Minibinder variants against a Phlebobranchia glutathione transferase

The binder covers a surface of this glutathione transferase built from short helical stretches and neighboring loops. Exposed aromatic side chains and prolines offer nonpolar footing, and glutamates, lysines and an arginine lie around them. The binder is a helical protein of 85 residues. All structures here are models, so every effect on binding is a prediction and not a measurement.

Target sequence: MPVYKLYYFPIKGRGEVIRLIFACAGVEFEDIRIPFEDWPSRKHEMPFGQIPILEVDGKKMSQSSAICRYLAREFNLYGKDNFAGYKSDEFGDAMYDVMLKLPWTEKDEKKKEELTKIAVNETIPPMLLPFEEYLQGDYWAGELTIGDITFASCADHLLSLRPDIFDATPKLKALKERVFSIPNIAKYVATRPKTSM

Starting binder sequence: SESEREEPVVFDPAFRASLIAAVKAVADNMGDYGLGDSSDDIDDEEVLAEAEAKYGGRTQRQVVTRAVLRFVFGIELSEAEDKLV

Co-folded model of the target and the binder:
């Protein structure tokens, strides 16, 4: 078994999908949460000076999406053929496009709250309708892939902002619940550090 | 209420530099994904002024965490929420 170490901040963000992939596969890893105050001195240890970084037997690997696909191939979470891998990436990439509608860069707390309400009540719900229409069966690619895990993580955040956001898209709601009910994921989620993001 | 306001402080120069370095380094990490702001958009004097006005009486880690959450992620913690690292 490789020795896996994940380096990220003490937040969910782009690192959380990687943590969920490890949980789903039941594969142990060291979850290294670098305090913000330590990051300036630790930055130079990392490829391209950025995290998340996955270390596999001492080899540091960068880029969260590339890391996710590497692990998906190792853990059989990328589908059984090339088309399923495409479907997995389609779902994850399209869901990140949805998440970009949130006001991540707004620094004014009051304005951010207002813009967030617009996003979750007006902008995002119409974007979910094509996903609902095209989702067939239990998983986007026909079997569980990292695309579903990425969706579920994004959906978890959207639900924290608006609990009924998926009421008009019941298949998407069920998919999120299905992924988070996978025993190893459910166990991880129940015990993970609680963070504001 | 007045009883919930933090007392202003003046941080020593070494910690002021460390605080700014942390905020900017985290912002640079997050800016590539559109999930936060780049360090170029962060005003050092604004960070210091707010932190010194509001975050006194906390550990250095708590001050840095609050400043990063506020200036990179747009999140303001209550006093009870100092549980974030």
């Amino acid at each position: 078994m490789p020795v896996y170490k994940l380096y990220y901040f003490p937040i969910k963000g782009r690192g959380e999908v990687i943590r969920l992939i490890f949980a789903c596969a039941g594969v142990e890893f060291e979850d290294i949460r670098i305090p913000f105050e330590d990051w300036p001195s630790r930055k130079h240890e990392m490829p391209f000076g950025q995290i998340p970084i996955l270390e596999v037997d001492g080899k540091k690997m960068s880029q969260s999406s590339a890391i996710c696909r590497y692990l998906a191939r190792e853990f059989n979470l990328y589908g059984k053929d090339n088309f399923a891998g495409y479907k997995s990436d389609e779902f994850g990439d399209a869901m990140y496009d949805v998440m970009l509608k949130l006001p991540w860069t707004e620094k004014d707390e009051k304005k951010k709250e207002e813009l967030t309400k617009i996003a979750v009540n007006e902008t995002i719900p119409p974007m979910l309708l094509p996903f609902e229409e095209y989702l067939q069966g239990d998983y986007w690619a026909g079997e569980l892939t990292i695309g579903d895990i990425t969706f579920a993580s994004c959906a978890d955040h959207l639900l924290s902002l608006r609990p009924d956001i998926f009421d008009a898209t019941p298949k998407l709601k069920a998919l999120k619940e299905r992924v988070f009910s996978i025993p190893n994921i459910a166990k991880y989620v129940a015990t993970r550090p609680k963070t504001s993001m | 209420s007045e009883s919930e306001r933090e007392e202003p402080v003046v941080f020593d120069p070494a910690f002021r530099a460390s605080l700014i370095a942390a905020v900017k380094a985290v912002a640079d990490n997050m800016g590539d994904y559109g999930l936060g702001d780049s360090s170029d958009d962060i005003d050092d004097e604004e960070v210091l002024a707010e932190a010194e006005a509001k975050y006194g009486g906390r550990t250095q880690r708590q001050v840095v965490t609050r400043a990063v959450l506020r200036f990179v992620f747009g999140i303001e913690l209550s006093e009870a929420e100092d549980k974030l690292v």

At the start, binder helix 2 runs across target F9, F36, W39 and P40 and reaches Q50, I51 and R14. Helix 4 covers target F36 and E37 and extends toward I11 and M197. The loops after these helices meet target W104, K107, E109 and M197. Each variant is made from the working design, the best sequence up to that point, and is compared with it. Swaps always refer to the binder.

1. N29S scores below the starting design. In helix 2, binder N29 rests against target F9, Q50 and I51 and hydrogen-bonds to the I51 backbone. Serine bonds instead to target W39 and the G49 backbone, and binder V26 also picks up W39. The new bonds apparently do not make up for the fit of the longer amide, so N29 stays.

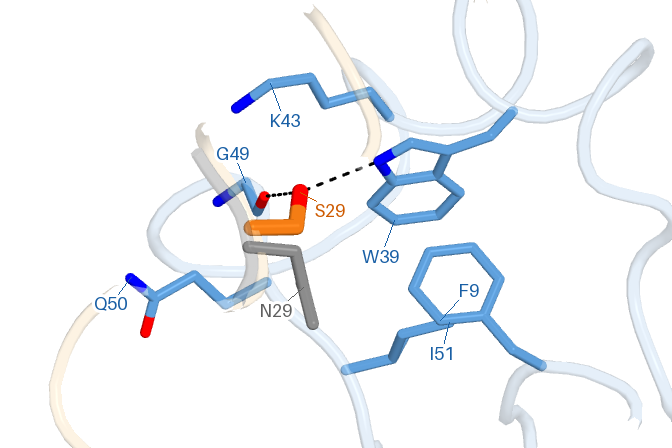
N29S, with the old side chain in gray, the new one in orange, and target F9, W39, K43, G49, Q50 and I51 in blue. Only one of the repeated predictions is pictured each time, with dashes for its possible hydrogen bonds; the text follows the consensus of the predictions, so the two can differ.

2. D37E + E76K leaves predicted binding about the same. Lengthening the acid at binder loop position 37 breaks its salt bridge with target K107 and leaves it grazing W104 and T105, while binder E46 takes up a bridge to that lysine. In another loop, K76 lies against target E109, replacing a like-charge pairing. Gains and losses may cancel, or each may be small. Neither swap is kept.

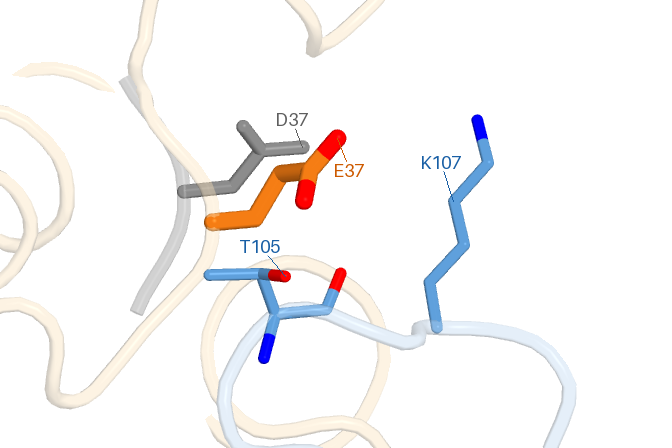
D37E beside target T105 and K107.

3. Q60L comes out ahead in the prediction. The glutamine in helix 4 has no consistent partner on the target, whereas leucine settles against target E37. A glutamate has nonpolar carbons beneath its charged tip, and covering them plausibly extends the patch formed by binder R61 and V64. Leucine also suits a helix well. Q60L enters the working design.

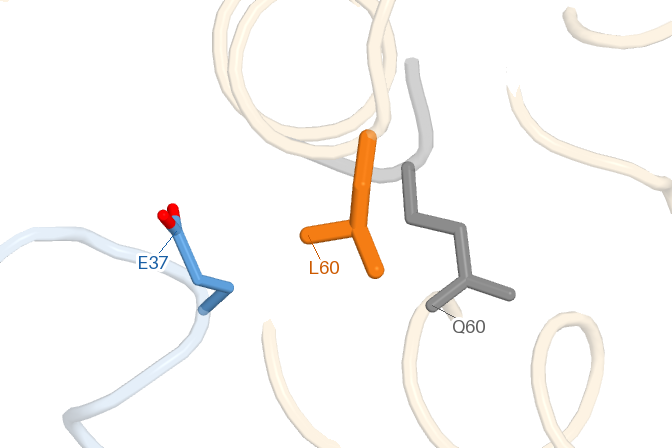
Q60L with target E37.

4. With L35Q + G74P, predicted affinity is essentially unchanged. Glutamine at loop position 35 gives up the contact leucine makes with target W104. Proline at 74, where glycine only skims the target, meets P103, W104 and K112 there and forms a backbone hydrogen bond to K112. Nonpolar contact lost at one loop may be recovered at the other, though the pair does not separate these effects. Both swaps are set aside.

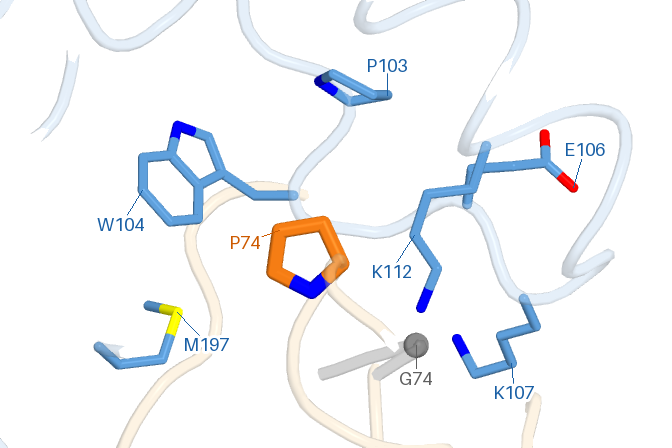
G74P among target P103, W104, E106, K107, K112 and M197.

5. V68I + K83W is computed to be unfavorable. Isoleucine in helix 4 touches target F36 just as valine does, and tryptophan in helix 5 reaches target K194, where the original lysine has no lasting contact. These contacts do not explain the decline. Crowding beside F36 or a largely exposed tryptophan could contribute, but neither swap can be singled out. The working design retains V68 and K83.

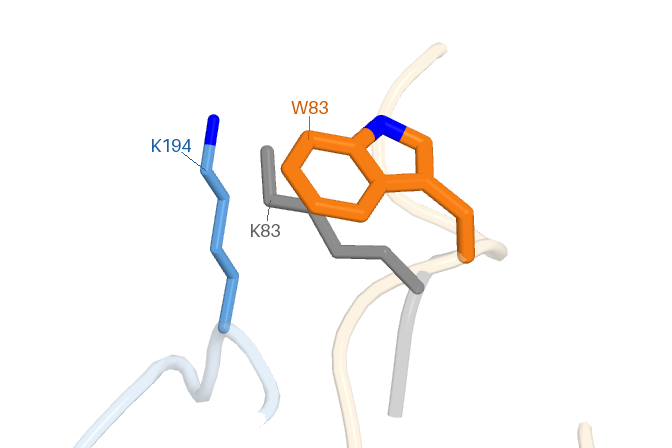
K83W next to target K194.

6. V64T scores level with the working design. Threonine has nearly the branched shape of valine and keeps the same contacts from helix 4 to target F36 and E37. The site appears to tolerate a neutral hydroxyl when the shape is preserved, without profiting from it. Valine remains.

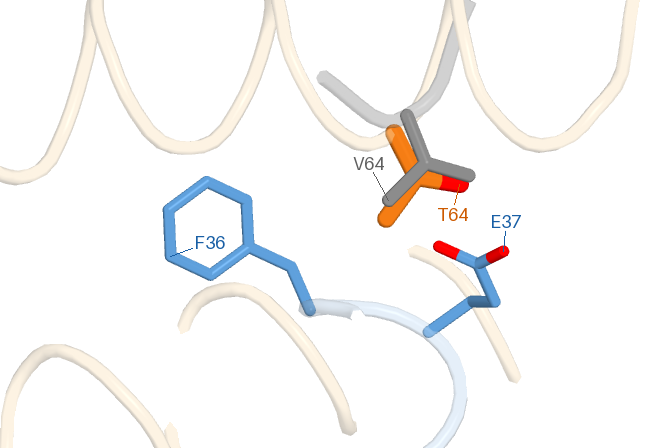
V64T with target F36 and E37.

7. L69Y improves predicted binding. Leucine at this helix 4 position only brushes target S196 and M197, while tyrosine reaches both F36 and M197. Binder F73 also gains contact with target F36. The larger ring probably fills space between the target's phenylalanine and methionine, both good partners for an aromatic group. The gain comes even though binder R70 loses its hydrogen bond to the target K107 backbone and binder A25 eases away from target W39. L69Y is carried forward with Q60L.

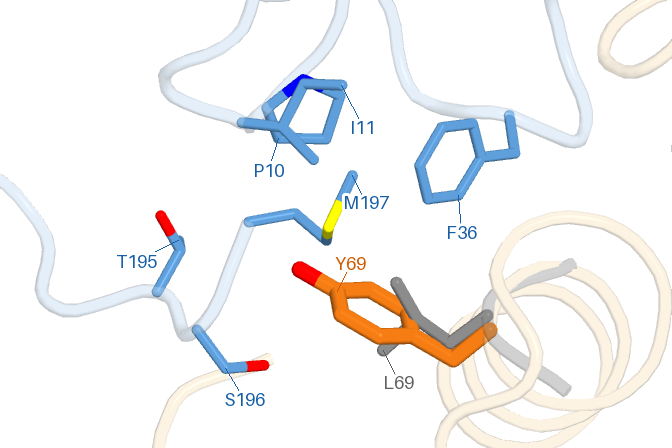
L69Y amid target P10, I11, F36, T195, S196 and M197.

8. L48K scores far below the working design. Binder L48, in helix 3, has no regular contact with the target, and the lysine variant cannot be placed on the target with confidence. One reasonable inference is that this leucine supports the binder's own fold, and that a charge here disturbs the arrangement of the helices that form the interface. The swap is dropped.

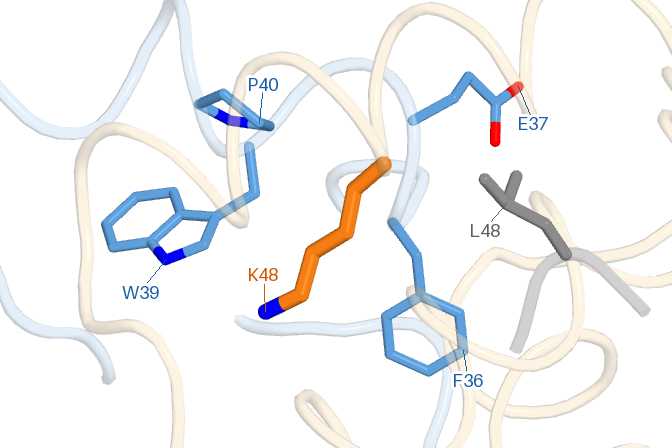
L48K laid onto the earlier design's pose, with target F36, E37, W39 and P40.

9. D28S makes no appreciable difference to predicted affinity. The helix 2 aspartate lies at the fringe of target K43 and Q50. Serine hydrogen-bonds to K43, and its backbone bonds to Q50. Such bonds at an exposed edge compete with water, which may be why they bring no net benefit. The working design keeps D28.

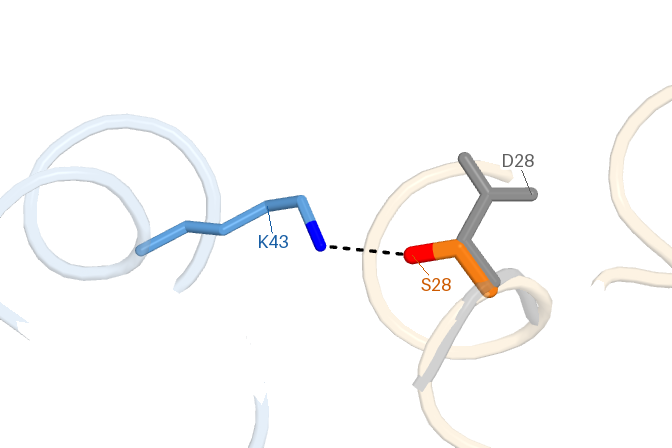
D28S near target K43.

10. For V64D, predicted affinity is much lower. Aspartate loses the contacts valine makes with target F36 and E37, and the binder shifts on the target. Since threonine is tolerated here, the likely problem is the charge more than polarity alone: a carboxylate would have to shed water beside an aromatic ring and sit close to another acid. V64 is retained.

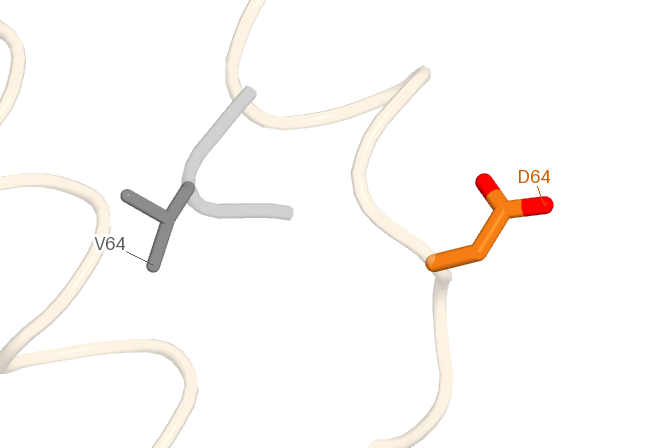
V64D, with the old binder laid onto the new pose.

11. R70E + F73N comes out far behind in the prediction. Both positions are in helix 4. Binder R70 is only marginally in touch with target K107, and glutamate in its place brings negative charge near target E109. Asparagine at 73 preserves the backbone bond to target K112 and contact with M197, but loses the ring's contacts with I11 and F36. Lost nonpolar burial and added repulsion are both plausible causes, in unknown proportion. Neither swap is adopted.

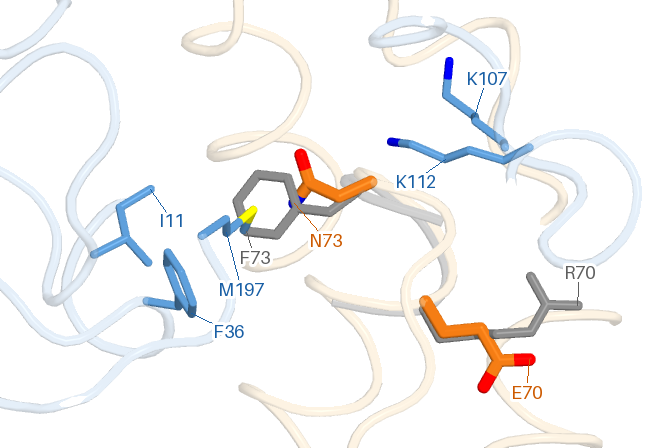
R70E + F73N with target I11, F36, K107, K112 and M197.

12. D32P + E76D is computed to be roughly neutral. Binder D32, late in helix 2, has only a glancing contact with target Q50 in the working design, so proline seems to have little to lose there. Aspartate at loop position 76 remains close to target E109, leaving the like-charge pairing in place. The working design is unchanged.

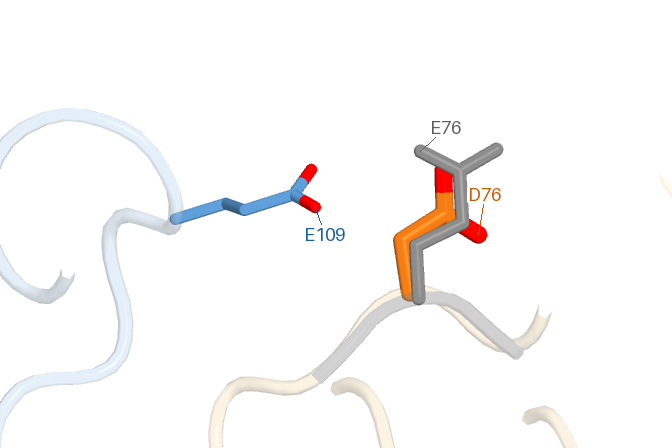
E76D beside target E109.

13. G74N scores about even with the working design. Where the loop glycine makes only light contact, asparagine hydrogen-bonds to the target W104 backbone, lies against E106 and K107, and bonds through its own backbone to K112. Binder D37 also regains its salt bridge with target K107. The added contacts bring no evident gain, perhaps because ordering flexible loops has a cost. Glycine stays.

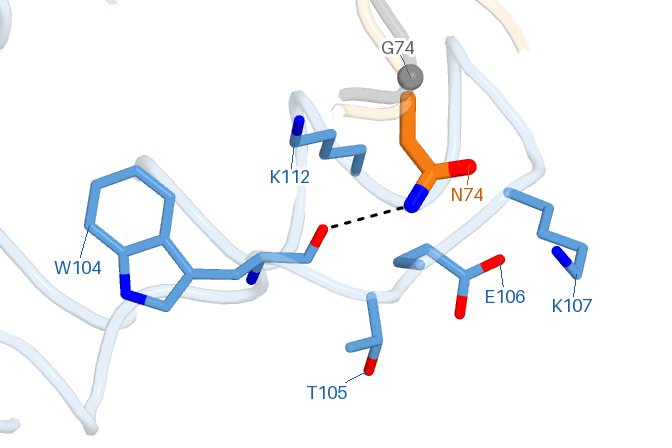
G74N with target W104, T105, E106, K107 and K112.

14. Y33E + D37I has higher predicted affinity. At the end of helix 2, a tyrosine that scarcely reaches target R14 becomes a glutamate that forms a salt bridge with it. In the following loop, isoleucine spreads across target T105, E106 and K107, where aspartate meets only K107. Binder A25, M30 and L35 gain contact with target W39, I11 and R14, respectively, while binder F73 loses target F36. Charge pairing and broader loop contact could both help, and neither swap is tested alone. Both join the working design.

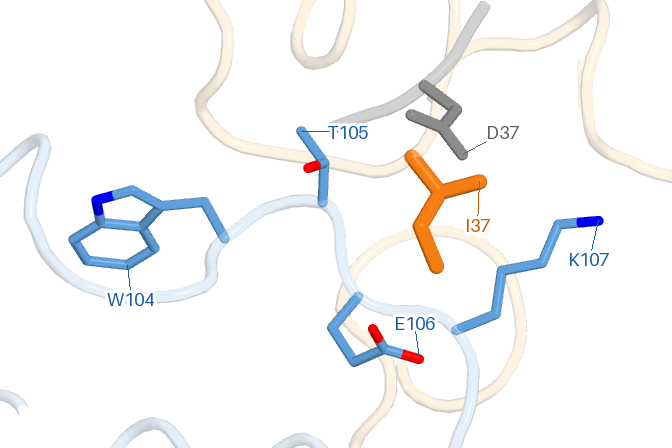
D37I alongside target W104, T105, E106 and K107.

15. D41P + I75L reduces predicted binding. Binder loop residue D41 lies against target K107 and makes a backbone hydrogen bond to it; proline loses the bond and most of the contact. Leucine at loop position 75 keeps target M197 and adds K112. Elsewhere, binder F73 regains target F36, but binder I37 lets go of target E106 and K107, and binder M30 of target I11. Proline may reshape the loop facing K107, although a cost from I75L cannot be excluded. Neither is kept.

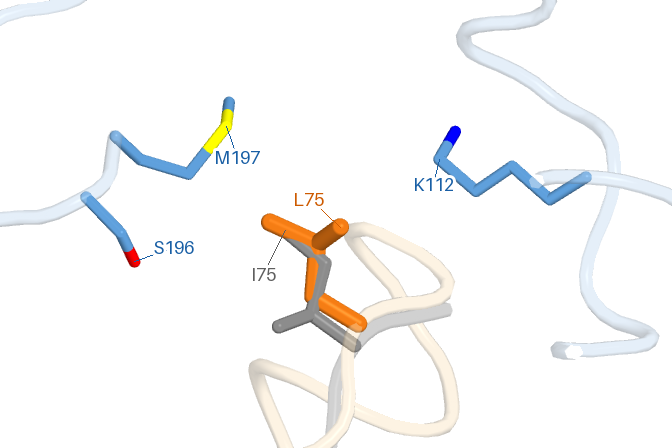
I75L near target K112, S196 and M197.

The best design overall is variant 14, which carries Y33E + D37I + Q60L + L69Y. It scores far above the starting design, and its interface is predicted with confidence.

Final binder sequence: SESEREEPVVFDPAFRASLIAAVKAVADNMGDEGLGISSDDIDDEEVLAEAEAKYGGRTLRQVVTRAVYRFVFGIELSEAEDKLV

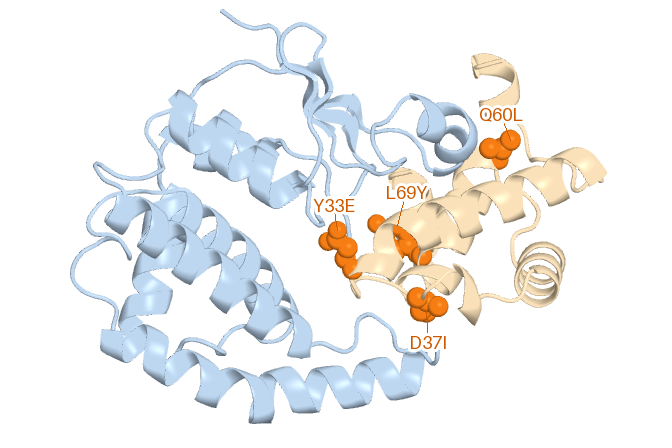
The final complex, with the target in pale blue, the binder in pale orange, and the side chains of Y33E + D37I + Q60L + L69Y as orange spheres.

The predictions favor a binder that covers target F9, I11, F36, P40 and M197 with nonpolar side chains. Helix 2 supplies small alanines at 21, 22 and 25, together with V26 and M30. On helix 4, the preferred set is leucine at 60, a compact uncharged residue at 64, valine at 68, and aromatic rings at 69 and 73. The favored polar groups have well-placed partners: binder N29 with the target I51 backbone, binder E33 with target R14, and binder R61 with target E37. Binder I37 and the D41 backbone hold the target loop around K107. The evidence for positions 33, 37, 41, 68 and 73 comes from paired swaps, and the alanines, V26, M30 and R61 are supported by modeled contacts alone.

The predictions argue against an acid at binder position 64, a lysine in place of L48, and shortening N29 to serine. They also disfavor R70E + F73N strongly, and V68I + K83W and D41P + I75L plainly. Extra hydrogen bonds from positions 28 and 74 leave predicted binding about where it is, so a new contact does not by itself signal a better design on this surface.